# Binder variants against a Nannocystis phosphodiesterase

The target is RNA 2',3'-cyclic phosphodiesterase from Nannocystis.

Target sequence: MPRLFIGIDLPEGVDDHLEMMCYGLPEARWEGADKFHLTLRFIGEVDGRVHREIVDALQELDSPSFMLGLKGMGVFPPRGVPTSVWAGLADPGPVIALRQKVDACLRKVPDVPPDPRKFTPHVTIARVGDCELDDVMVYLTEHALMRTELFPVERVLLFSSTKTHRGSAYRIEAAFPLRPV

Starting minibinder: DDDDDDDGYYSNYTEEDYKEWALEYAKFIIPFLLRLIATTEDEKAREHYIQILTEVLENLKAGNYYNIGSFPQ

Co-folded model of the target and the binder:
Amino acid sequence: MPRLFIGIDLPEGVDDHLEMMCYGLPEARWEGADKFHLTLRFIGEVDGRVHREIVDALQELDSPSFMLGLKGMGVFPPRGVPTSVWAGLADPGPVIALRQKVDACLRKVPDVPPDPRKFTPHVTIARVGDCELDDVMVYLTEHALMRTELFPVERVLLFSSTKTHRGSAYRIEAAFPLRPV
Amino acid sequence: DDDDDDDGYYSNYTEEDYKEWALEYAKFIIPFLLRLIATTEDEKAREHYIQILTEVLENLKAGNYYNIGSFPQ
């Protein structure tokens, strides 16, 4: 059963920038350009009724468009042995505000309870659980000053994720425009 | 395989967890950067390492522990 999440896709130029960083870390499993995205809200497996309720609720999303840039690097978990490395945001404020609007819409869907976890906006670059810690730290350091051009965020996407023999495959299930400013 | 988009494990970490990681990273990377600065023959690479070190130190001074090189602006 596919898992749903709500997120933002990246423009081709930003995907290309991130893809050029996908080397120089032994044993890393790189996400690849076709999978780069920013997750706003993970939902998980739902039935068809709940899926339709999510889509209907998000039709009422009313939040401004904004400019976004990626900047800097981070890891999860933020201690112990890292399992992923990610690109951060130059200004996370508008994304955090957008997440809050998405959460407000989802309150209309009882089977999608609030997510109590801290939202840390990020774009995953690689899975690094098999990497040596020192190699991960060197990689983070080499890309510490990374930044992309600013790009407009004009829509929110509902994605589905399915497992394949080659990892997760993503599909866009719906798109929800943001208000032009 | 199924470690894609659920960041629940990582989003349960507190500001103290991020501080702990930032200090562990700094303990490793500051000596490493100083060695690179002192030994690198490429002047552009040296200047790049100096810039990274400066940003790490400024983040620590400001109490910004979120991630390397990313600041609330």
């Amino acid at each position: 059963m596919p898992r749903l999440f709500i997120g933002i896709d990246l423009p081709e130029g930003v995907d290309d920038h991130l893809e050029m960083m996908c080397y120089g870390l032994p044993e890393a499993r790189w996400e690849g350009a076709d999978k780069f995205h920013l997750t706003l809200r993970f939902i998980g497996e739902v039935d068809g009724r709940v899926h339709r309720e999510i889509v209907d609720a998000l039709q009422e999303l009313d939040s401004p468009s904004f400019m976004l840039g990626l900047k800097g690097m981070g890891v999860f978990p933020p201690r112990g042995v890292p399992t992923s490395v990610w690109a951060g945001l130059a200004d996370p404020g508008p994304v955090i505000a957008l997440r809050q609007k998405v959460d407000a819409c989802l309150r209309k869907v009882p089977d999608v309870p609030p997510d109590p976890r801290k939202f840390t906006p990020h774009v995953t670059i690689a899975r690094v659980g098999d990497c040596e810690l020192d190699d991960v730290m060197v990689y983070l350091t080499e890309h510490a000053l990374m930044r992309t051009e600013l790009f407009p965020v004009e829509r929110v996407l509902l994605f589905s994720s399915t497992k394949t023999h080659r990892g997760s495959a993503y599909r866009i299930e719906a798109a929800f425009p943001l208000r032009p400013v | 395989d199924d470690d894609d988009d659920d960041d629940g494990y990582y989003s349960n970490y507190t500001e103290e967890d991020y501080k702990e990681w930032a200090l562990e990273y700094a303990k490793f990377i500051i000596p490493f950067l100083l060695r690179l600065i002192a030994t690198t023959e490429d002047e552009k690479a040296r200047e790049h390492y100096i810039q990274i070190l400066t940003e790490v130190l400024e983040n620590l001074k400001a109490g910004n522990y979120y991630n390397i090189g990313s600041f609330p602006q």

Every structure and binding effect described here is computed, not measured.

## The binder's loops and neighboring helices

Variant 1 combines Y10F, Y25M and I68V. Binder Tyr10 rests on target Phe76, Tyr25 meets target Met137 and hydrogen-bonds to Thr141, and Ile68 contacts target Leu140 and the Met73 backbone. Per the model, the changes probably lower affinity, so the start remains the current lead. Phe10 only grazes target Arg117, Val68 disengages, and Met25 packs against target Met137 and Leu140 without the hydrogen bond. Any of these losses could contribute.

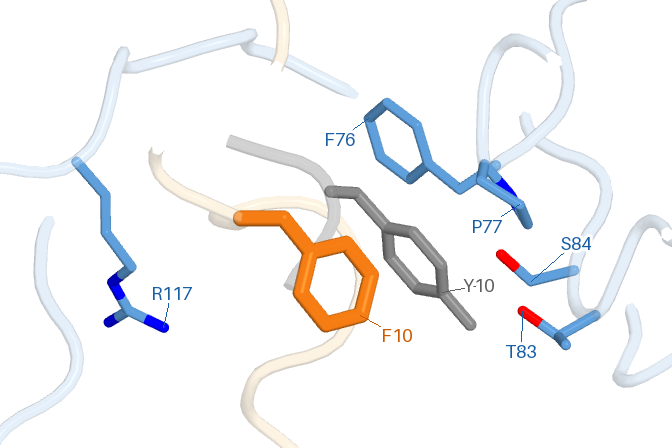
Y10F near target Phe76 and Arg117, with the old side chain gray, the new one orange and target residues blue. In every panel, a dashed line is a polar contact in that particular model; the description keeps to bonds found in a majority of the models.

Variant 2 makes D5Y and Y13M. Binder Asp5 touches target Phe5 and hydrogen-bonds to Tyr170, while Tyr13 lies against target Pro77 and Pro78. Here the pair lowers predicted binding and is dropped. The binder cannot be placed reliably, leaving the new contacts unknown. Aromatic rings stack well on proline, so losing Tyr13 is one plausible cost.

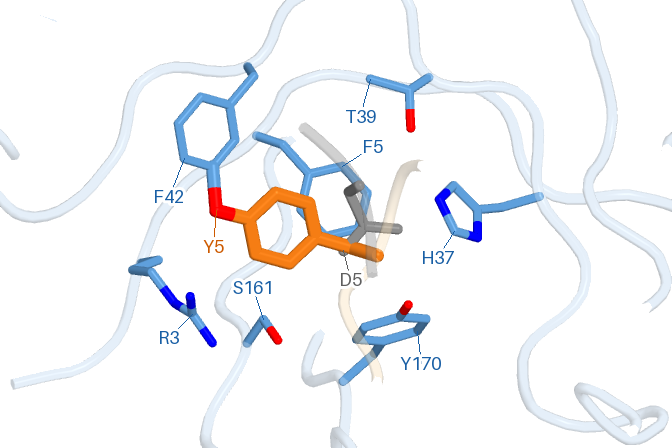
D5Y with target Phe5, Phe42 and Tyr170.

Variant 3 makes D3L and H48K. Binder Asp3 brushes target Arg127, and His48, on the second helix, skims target Glu142 and Leu145. Relative to the current lead, the pair strengthens the modelled association and is carried forward. Leu3 stays peripheral, but Lys48 hydrogen-bonds to the target's Glu142 backbone. Lysine's reach and charge may suit this acidic spot, though neither change is tested alone.

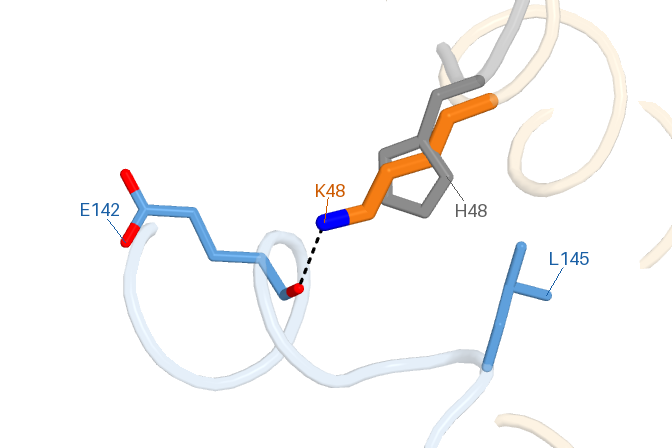
H48K beside target Glu142 and Leu145.

Variant 4 pairs Y10D with G69I. Binder Tyr10 now leans on target Arg117, and Gly69 sits at the edge of target Lys71, Gly72 and Ala144. The pair appears detrimental to predicted binding and is set aside. Asp10 hardly reaches Arg117, and Ile69 only skims target Met73 and Gly74. A complementary charge on so short a side chain may not replace the ring's packing.

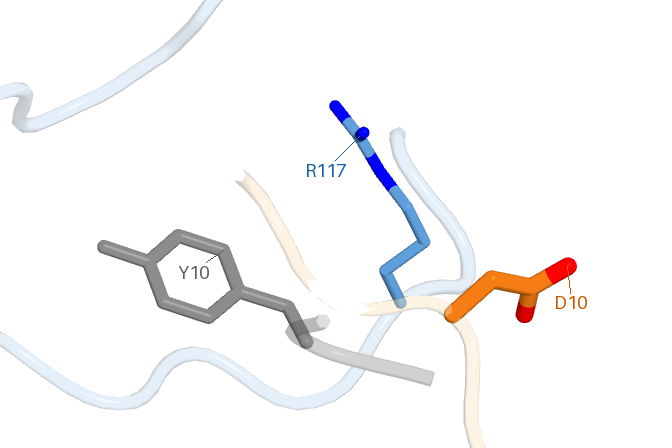
Y10D near target Arg117, with the old binder laid onto the new pose.

Variant 5 makes D6L and I29E. Binder Asp6 touches target Phe42 and forms a salt bridge with Arg117; Ile29, on the first helix, rests on target Thr141. Benchmarked against the current lead, the variant ranks far lower for predicted binding and is dropped. Leu6 makes no lasting contact, while Glu29 still meets Thr141. Both the lost salt bridge and a carboxylate in a packed position could be costly.

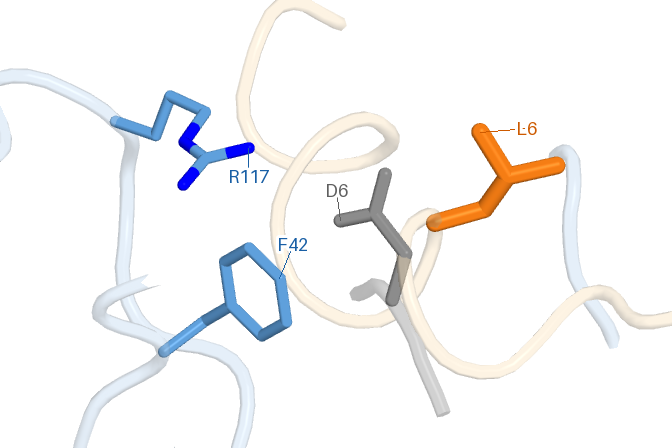
D6L with target Phe42 and Arg117.

## The first helix and the target's Pro78 patch

Variant 6 combines D2Q, W21F and Y25K. Binder Asp2 pairs with target Lys163, Trp21 spans target Val75, Pro78, Pro82, Leu133 and Met137, and Tyr25 engages target Met137 and Thr141. After these changes, the binder is expected to bind far more loosely, so the lead stands. Gln2 loses the salt bridge, and Phe21 reaches only target Pro78 and Arg79. Lys25 keeps Met137 but hydrogen-bonds to the Pro78 backbone instead of Thr141. Poorer coverage of this hydrophobic patch is a likely cause.

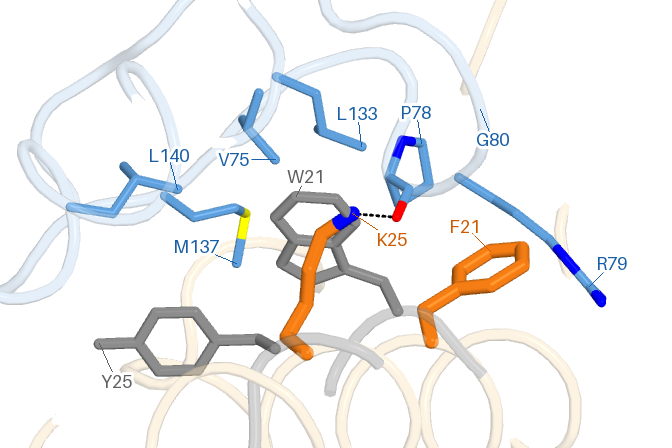
W21F and Y25K among target Val75, Pro78, Arg79 and Met137.

Variant 7 makes W21S and Y25L, replacing the same binder aromatics over target Pro78 and Met137. Per the model, this probably lowers affinity sharply, and neither change is kept. Ser21 touches Pro78 and bonds to its backbone, while Leu25 retains Met137 without the Thr141 bond. A small polar contact seems a poor substitute for tryptophan's broad surface, although the two changes cannot be separated.

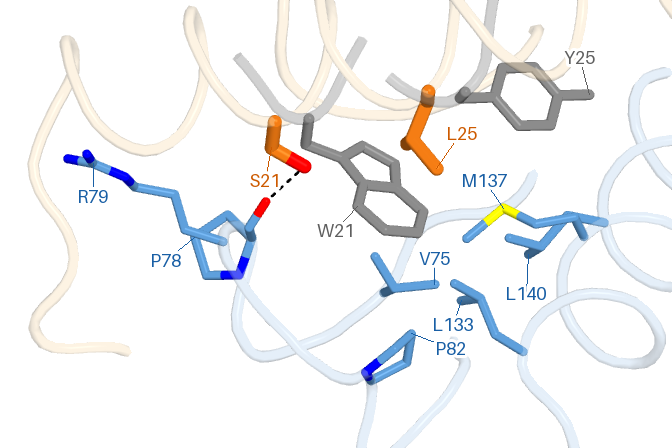
W21S and Y25L among target Pro78, Pro82, Leu133 and Met137.

## The binder's terminal loops

Variant 8 makes G8W and G69V. Binder Gly8 has no stable partner, and Gly69 lightly touches target Lys71, Gly72 and Ala144. Here the pair lowers computed binding and is discarded. Trp8 gains packing with target Phe42 and a backbone hydrogen bond to Arg117. Val69 merely grazes target Met73 and Gly74, and neighboring binder Ile68 loses its hold on Met73 and Leu140. Both branched replacements of Gly69 occur in poorer variants, suggesting that its flexibility may matter.

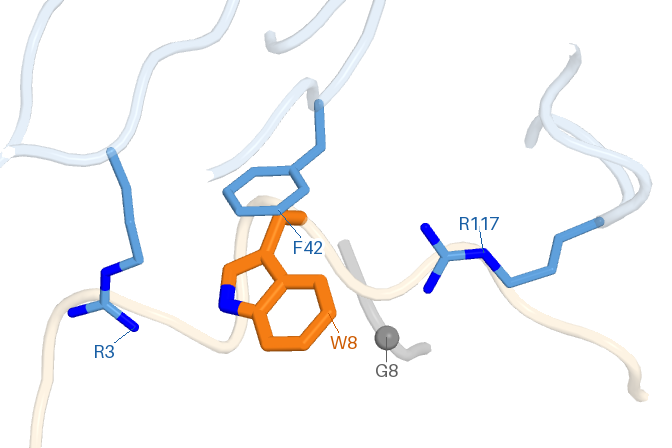
G8W near target Phe42 and Arg117, with the old binder laid onto the new pose.

Variant 9 makes Y10Q and Q73W. Binder Tyr10 lies on target Arg117, while terminal Gln73 has no steady partner. The changes appear detrimental to modelled binding, leaving the lead unchanged. Gln10 only brushes target Arg117, Lys118 and Phe119, and Trp73 finds no foothold. Every replacement of Tyr10, even phenylalanine, has loosened its contacts, so both ring and hydroxyl may count, though other changes always came along.

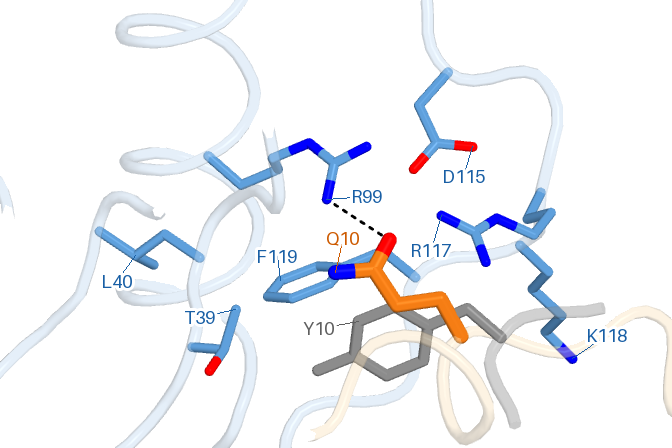
Y10Q near target Arg117, Lys118 and Phe119.

Variant 10 combines D4L, D5S and Y13H. Binder Asp4 skims target Arg127, Ser168 and Tyr170; Asp5 hydrogen-bonds to target Ser161 and touches Tyr170; Tyr13 covers target Pro77 through Arg79. Against the current lead, this variant ranks far lower for predicted binding and is dropped. No dependable pose emerges, so contacts cannot explain the result. The same happened when Tyr13 and Asp5 were replaced in variant 2.

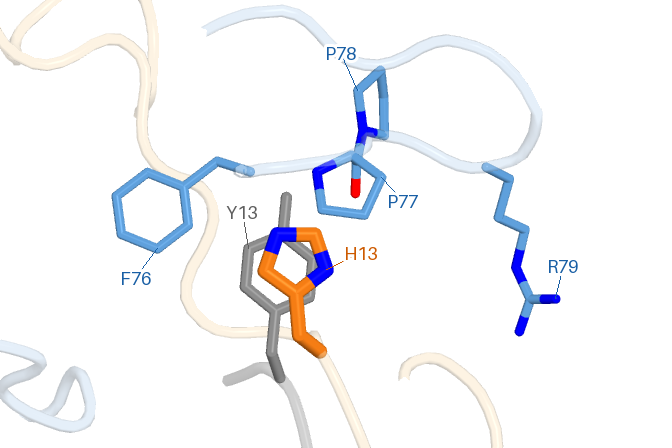
Y13H with target Phe76, Pro77, Pro78 and Arg79.

## The helices around target Val138 and Glu142

Variant 11 makes F32Y and L36K on the first helix. Binder Phe32 sits on target Val138, and Leu36 has no consistent contact. After these changes, the binder is predicted to bind far more tightly and becomes the current lead. Tyr32 keeps Val138 and adds a hydrogen bond to target Glu142, which Lys36 just reaches. The pose shifts: binder Lys48 forms a salt bridge with Glu142 and binder Tyr49 hydrogen-bonds to it, while binder Asn67 and Ile68 lose contacts. Surrounding the carboxylate with donors and positive charge plausibly explains the pair's gain.

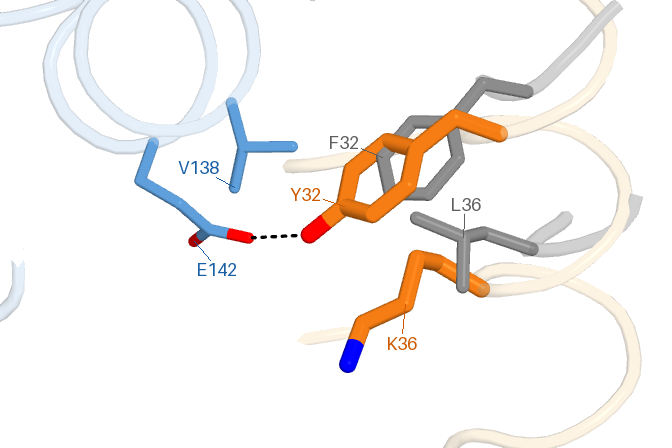
F32Y and L36K beside target Val138 and Glu142.

Variant 12 makes D17N and Y49L. Binder Asp17 forms a salt bridge with target Arg79, and Tyr49 both packs against and hydrogen-bonds to target Glu142. Per the model, affinity probably falls steeply, so the lead holds. In a shifted pose, Asn17 scarcely meets Arg79 and Leu49 disengages. The missing charge and hydroxyl likely remove polar anchors from separate parts of the interface.

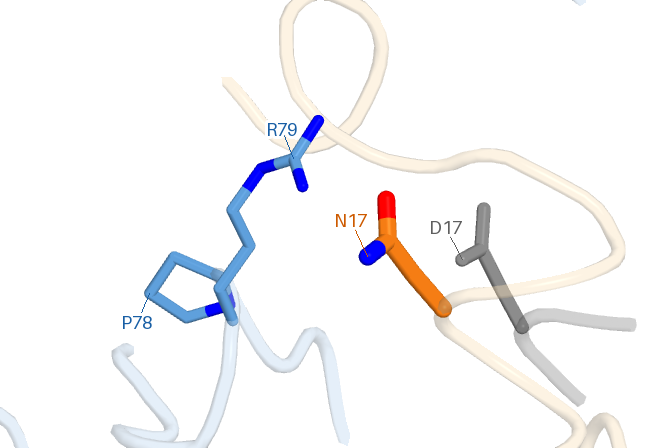
D17N near target Pro78 and Arg79.

Variant 13 makes F28L and I52M. Binder Phe28 lies across target Asp134, Met137 and Val138, and Ile52 fits against target Thr141, Ala144 and Leu145. Here predicted binding drops greatly, and neither change is retained. The modelled placement is too uncertain to give new contacts. Since both replacements remain hydrophobic, shape may matter at one or both sites.

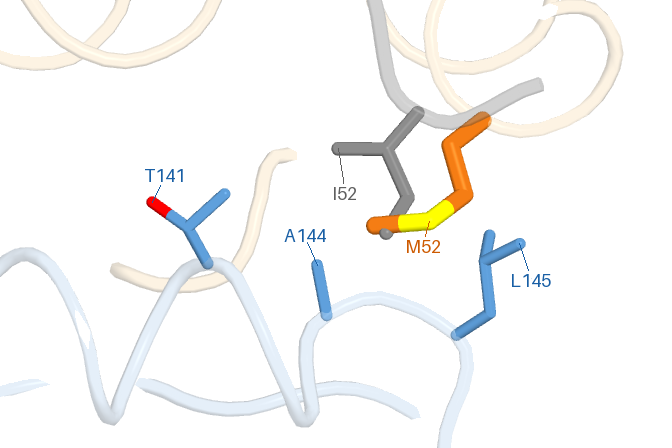
I52M with target Thr141, Ala144 and Leu145.

## The acidic tail, second helix and C-terminal loop

Variant 14 makes D4E and E55K. Binder Asp4 holds target Arg127 by a salt bridge and backbone hydrogen bond, but lies near the like-charged target Glu31; Glu55 grazes target Leu145. The pair appears inconsequential for predicted binding and is not adopted. Glu4 keeps the backbone bond and trades both charge interactions for a hydrogen bond to target Ser168, while Lys55 settles against Leu145. Gains and losses may roughly cancel.

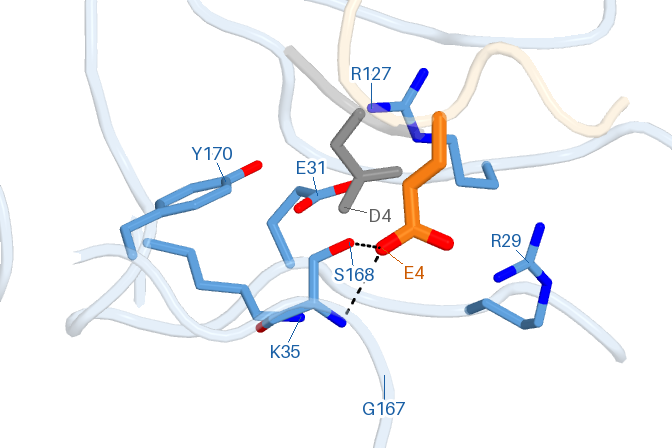
D4E among target Glu31, Arg127 and Ser168.

Variant 15 makes L3Y and D5Y. The backbone of binder Leu3 bonds to target Arg127, and Asp5 touches target Phe42. The variant ranks about equally with the current lead for computed binding and does not replace it. Tyr5 spreads over target Arg3, Phe5, Phe42 and Ser161, but Tyr3 makes only glancing contacts, and binder Asp6 loses its salt bridge to target Arg117. This tolerance of D5Y points toward Y13M as the liability in variant 2, although the backgrounds differ.

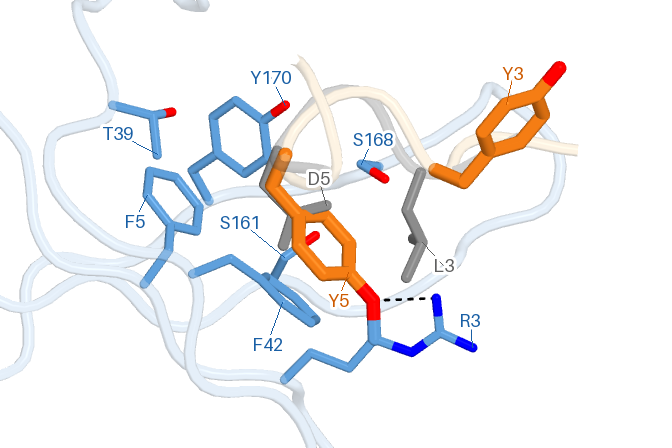
D5Y and L3Y near target Arg3, Phe5, Phe42 and Ser161.

Variant 16 makes I52M and E55D. Binder Ile52 contacts target Thr141, Ala144 and Leu145, and Glu55 brushes that leucine. After these changes, the binder is expected to bind much more loosely, so both are dropped. Met52 misses Ala144, Asp55 is disengaged, and binder Lys48 loses its bond to the target's Glu142 backbone. With I52M shared by two large setbacks, isoleucine's compact branched shape probably fits better than a flexible chain.

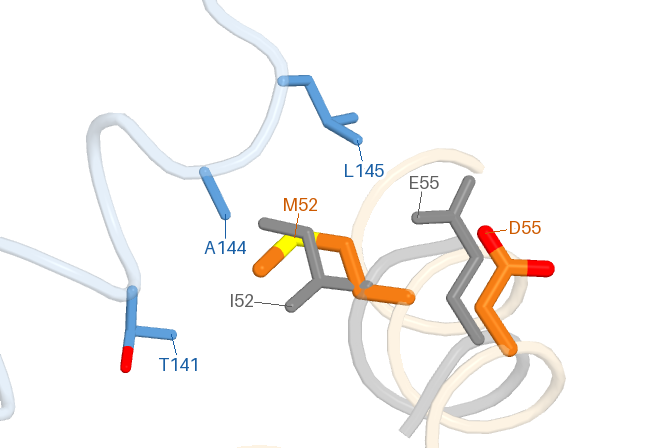
I52M and E55D beside target Thr141, Ala144 and Leu145.

Variant 17 combines L3Y, Y66R and F71P. Binder Leu3 bonds through its backbone to target Arg127, Tyr66 now lacks a stable partner, and Phe71 rests on target Val75 and Pro78. Per the model, the set probably boosts affinity, making this the current lead. Tyr3 lies against target Arg3 and Lys163, and Pro71 nestles among target Gly72, Met73, Gly74, Trp86 and Gly88. Arg66 approaches target Lys118, a potentially repulsive pairing. Proline may stiffen the loop and suit this glycine-rich surface, but its contribution is not isolated.

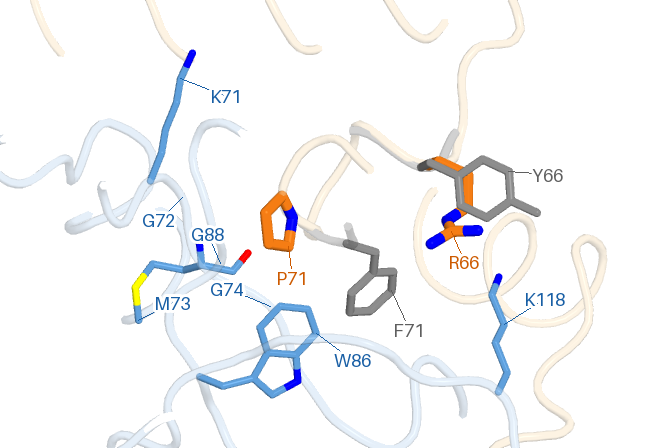
F71P and Y66R with target Gly72, Met73, Gly74, Trp86 and Lys118.

Variant 18 makes D5T and I52F. Binder Asp5 meets target Phe5 and Phe42, and Ile52 still sits on target Thr141, Ala144 and Leu145. Here the pair lowers predicted binding and is not kept. Thr5 makes only faint contacts, Phe52 misses Thr141, and binder Tyr25 loses its hydrogen bond to that threonine. Binder Phe28 and Tyr32 also leave target Val138, suggesting that the bulkier ring disturbs the neighboring helix.

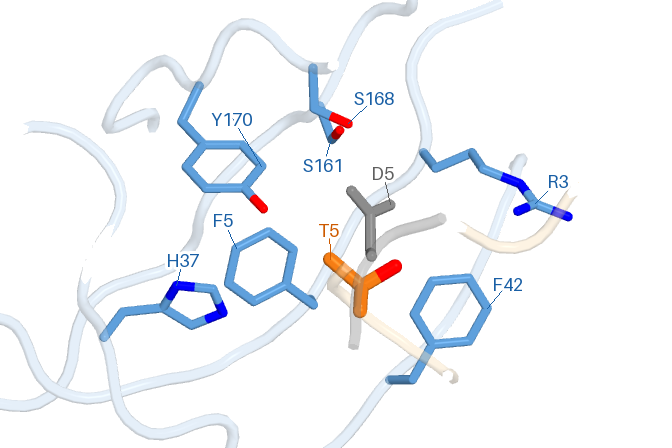
D5T near target Phe5 and Phe42.

## The whole interface

The best design overall is variant 17, predicted to bind far better than the start. Relative to the starting sequence, it carries D3Y, F32Y, L36K, H48K, Y66R and F71P.

Final sequence: DDYDDDDGYYSNYTEEDYKEWALEYAKFIIPYLLRKIATTEDEKAREKYIQILTEVLENLKAGNYRNIGSPPQ

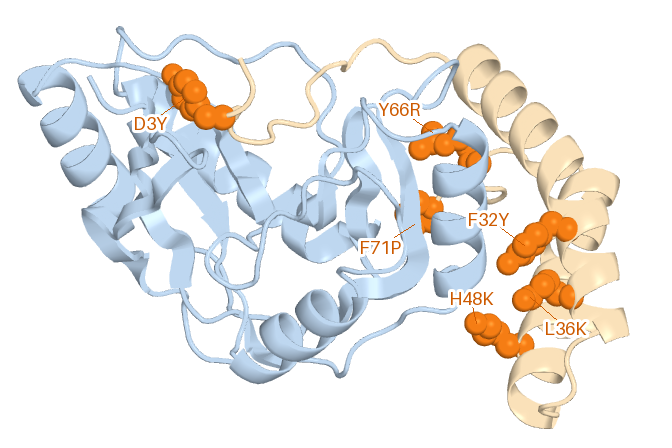
The final complex, with the target pale blue, the binder pale orange and side chains that differ from the start as orange spheres.

Because every variant combines changes, preferences at single positions are inferences. The predictions favor an aromatic face on the binder's first helix: Trp21 over the target's hydrophobic patch around Pro78 and Met137, Tyr25 bonding to target Thr141, and Phe28 against target Val138. Compact, branched hydrophobic side chains at binder positions 29 and 52 complete this core.

Around it, the predictions favor hydrogen-bond donors and positive charge facing target Glu142, supplied by binder Tyr32, Lys48 and Tyr49, and an acid at binder position 17 facing target Arg79. In the binder's loops, they favor Tyr13 on the target's prolines, retention of Tyr10 and Gly69, and possibly Pro71 near target Trp86. Binder positions 3 to 5 tolerate some variation.

The changes to avoid, by these predictions, are shrinking the core aromatics, placing charge at binder position 25 or 29, lengthening or enlarging Ile52, and stripping the polar partners from target Arg79 and Glu142.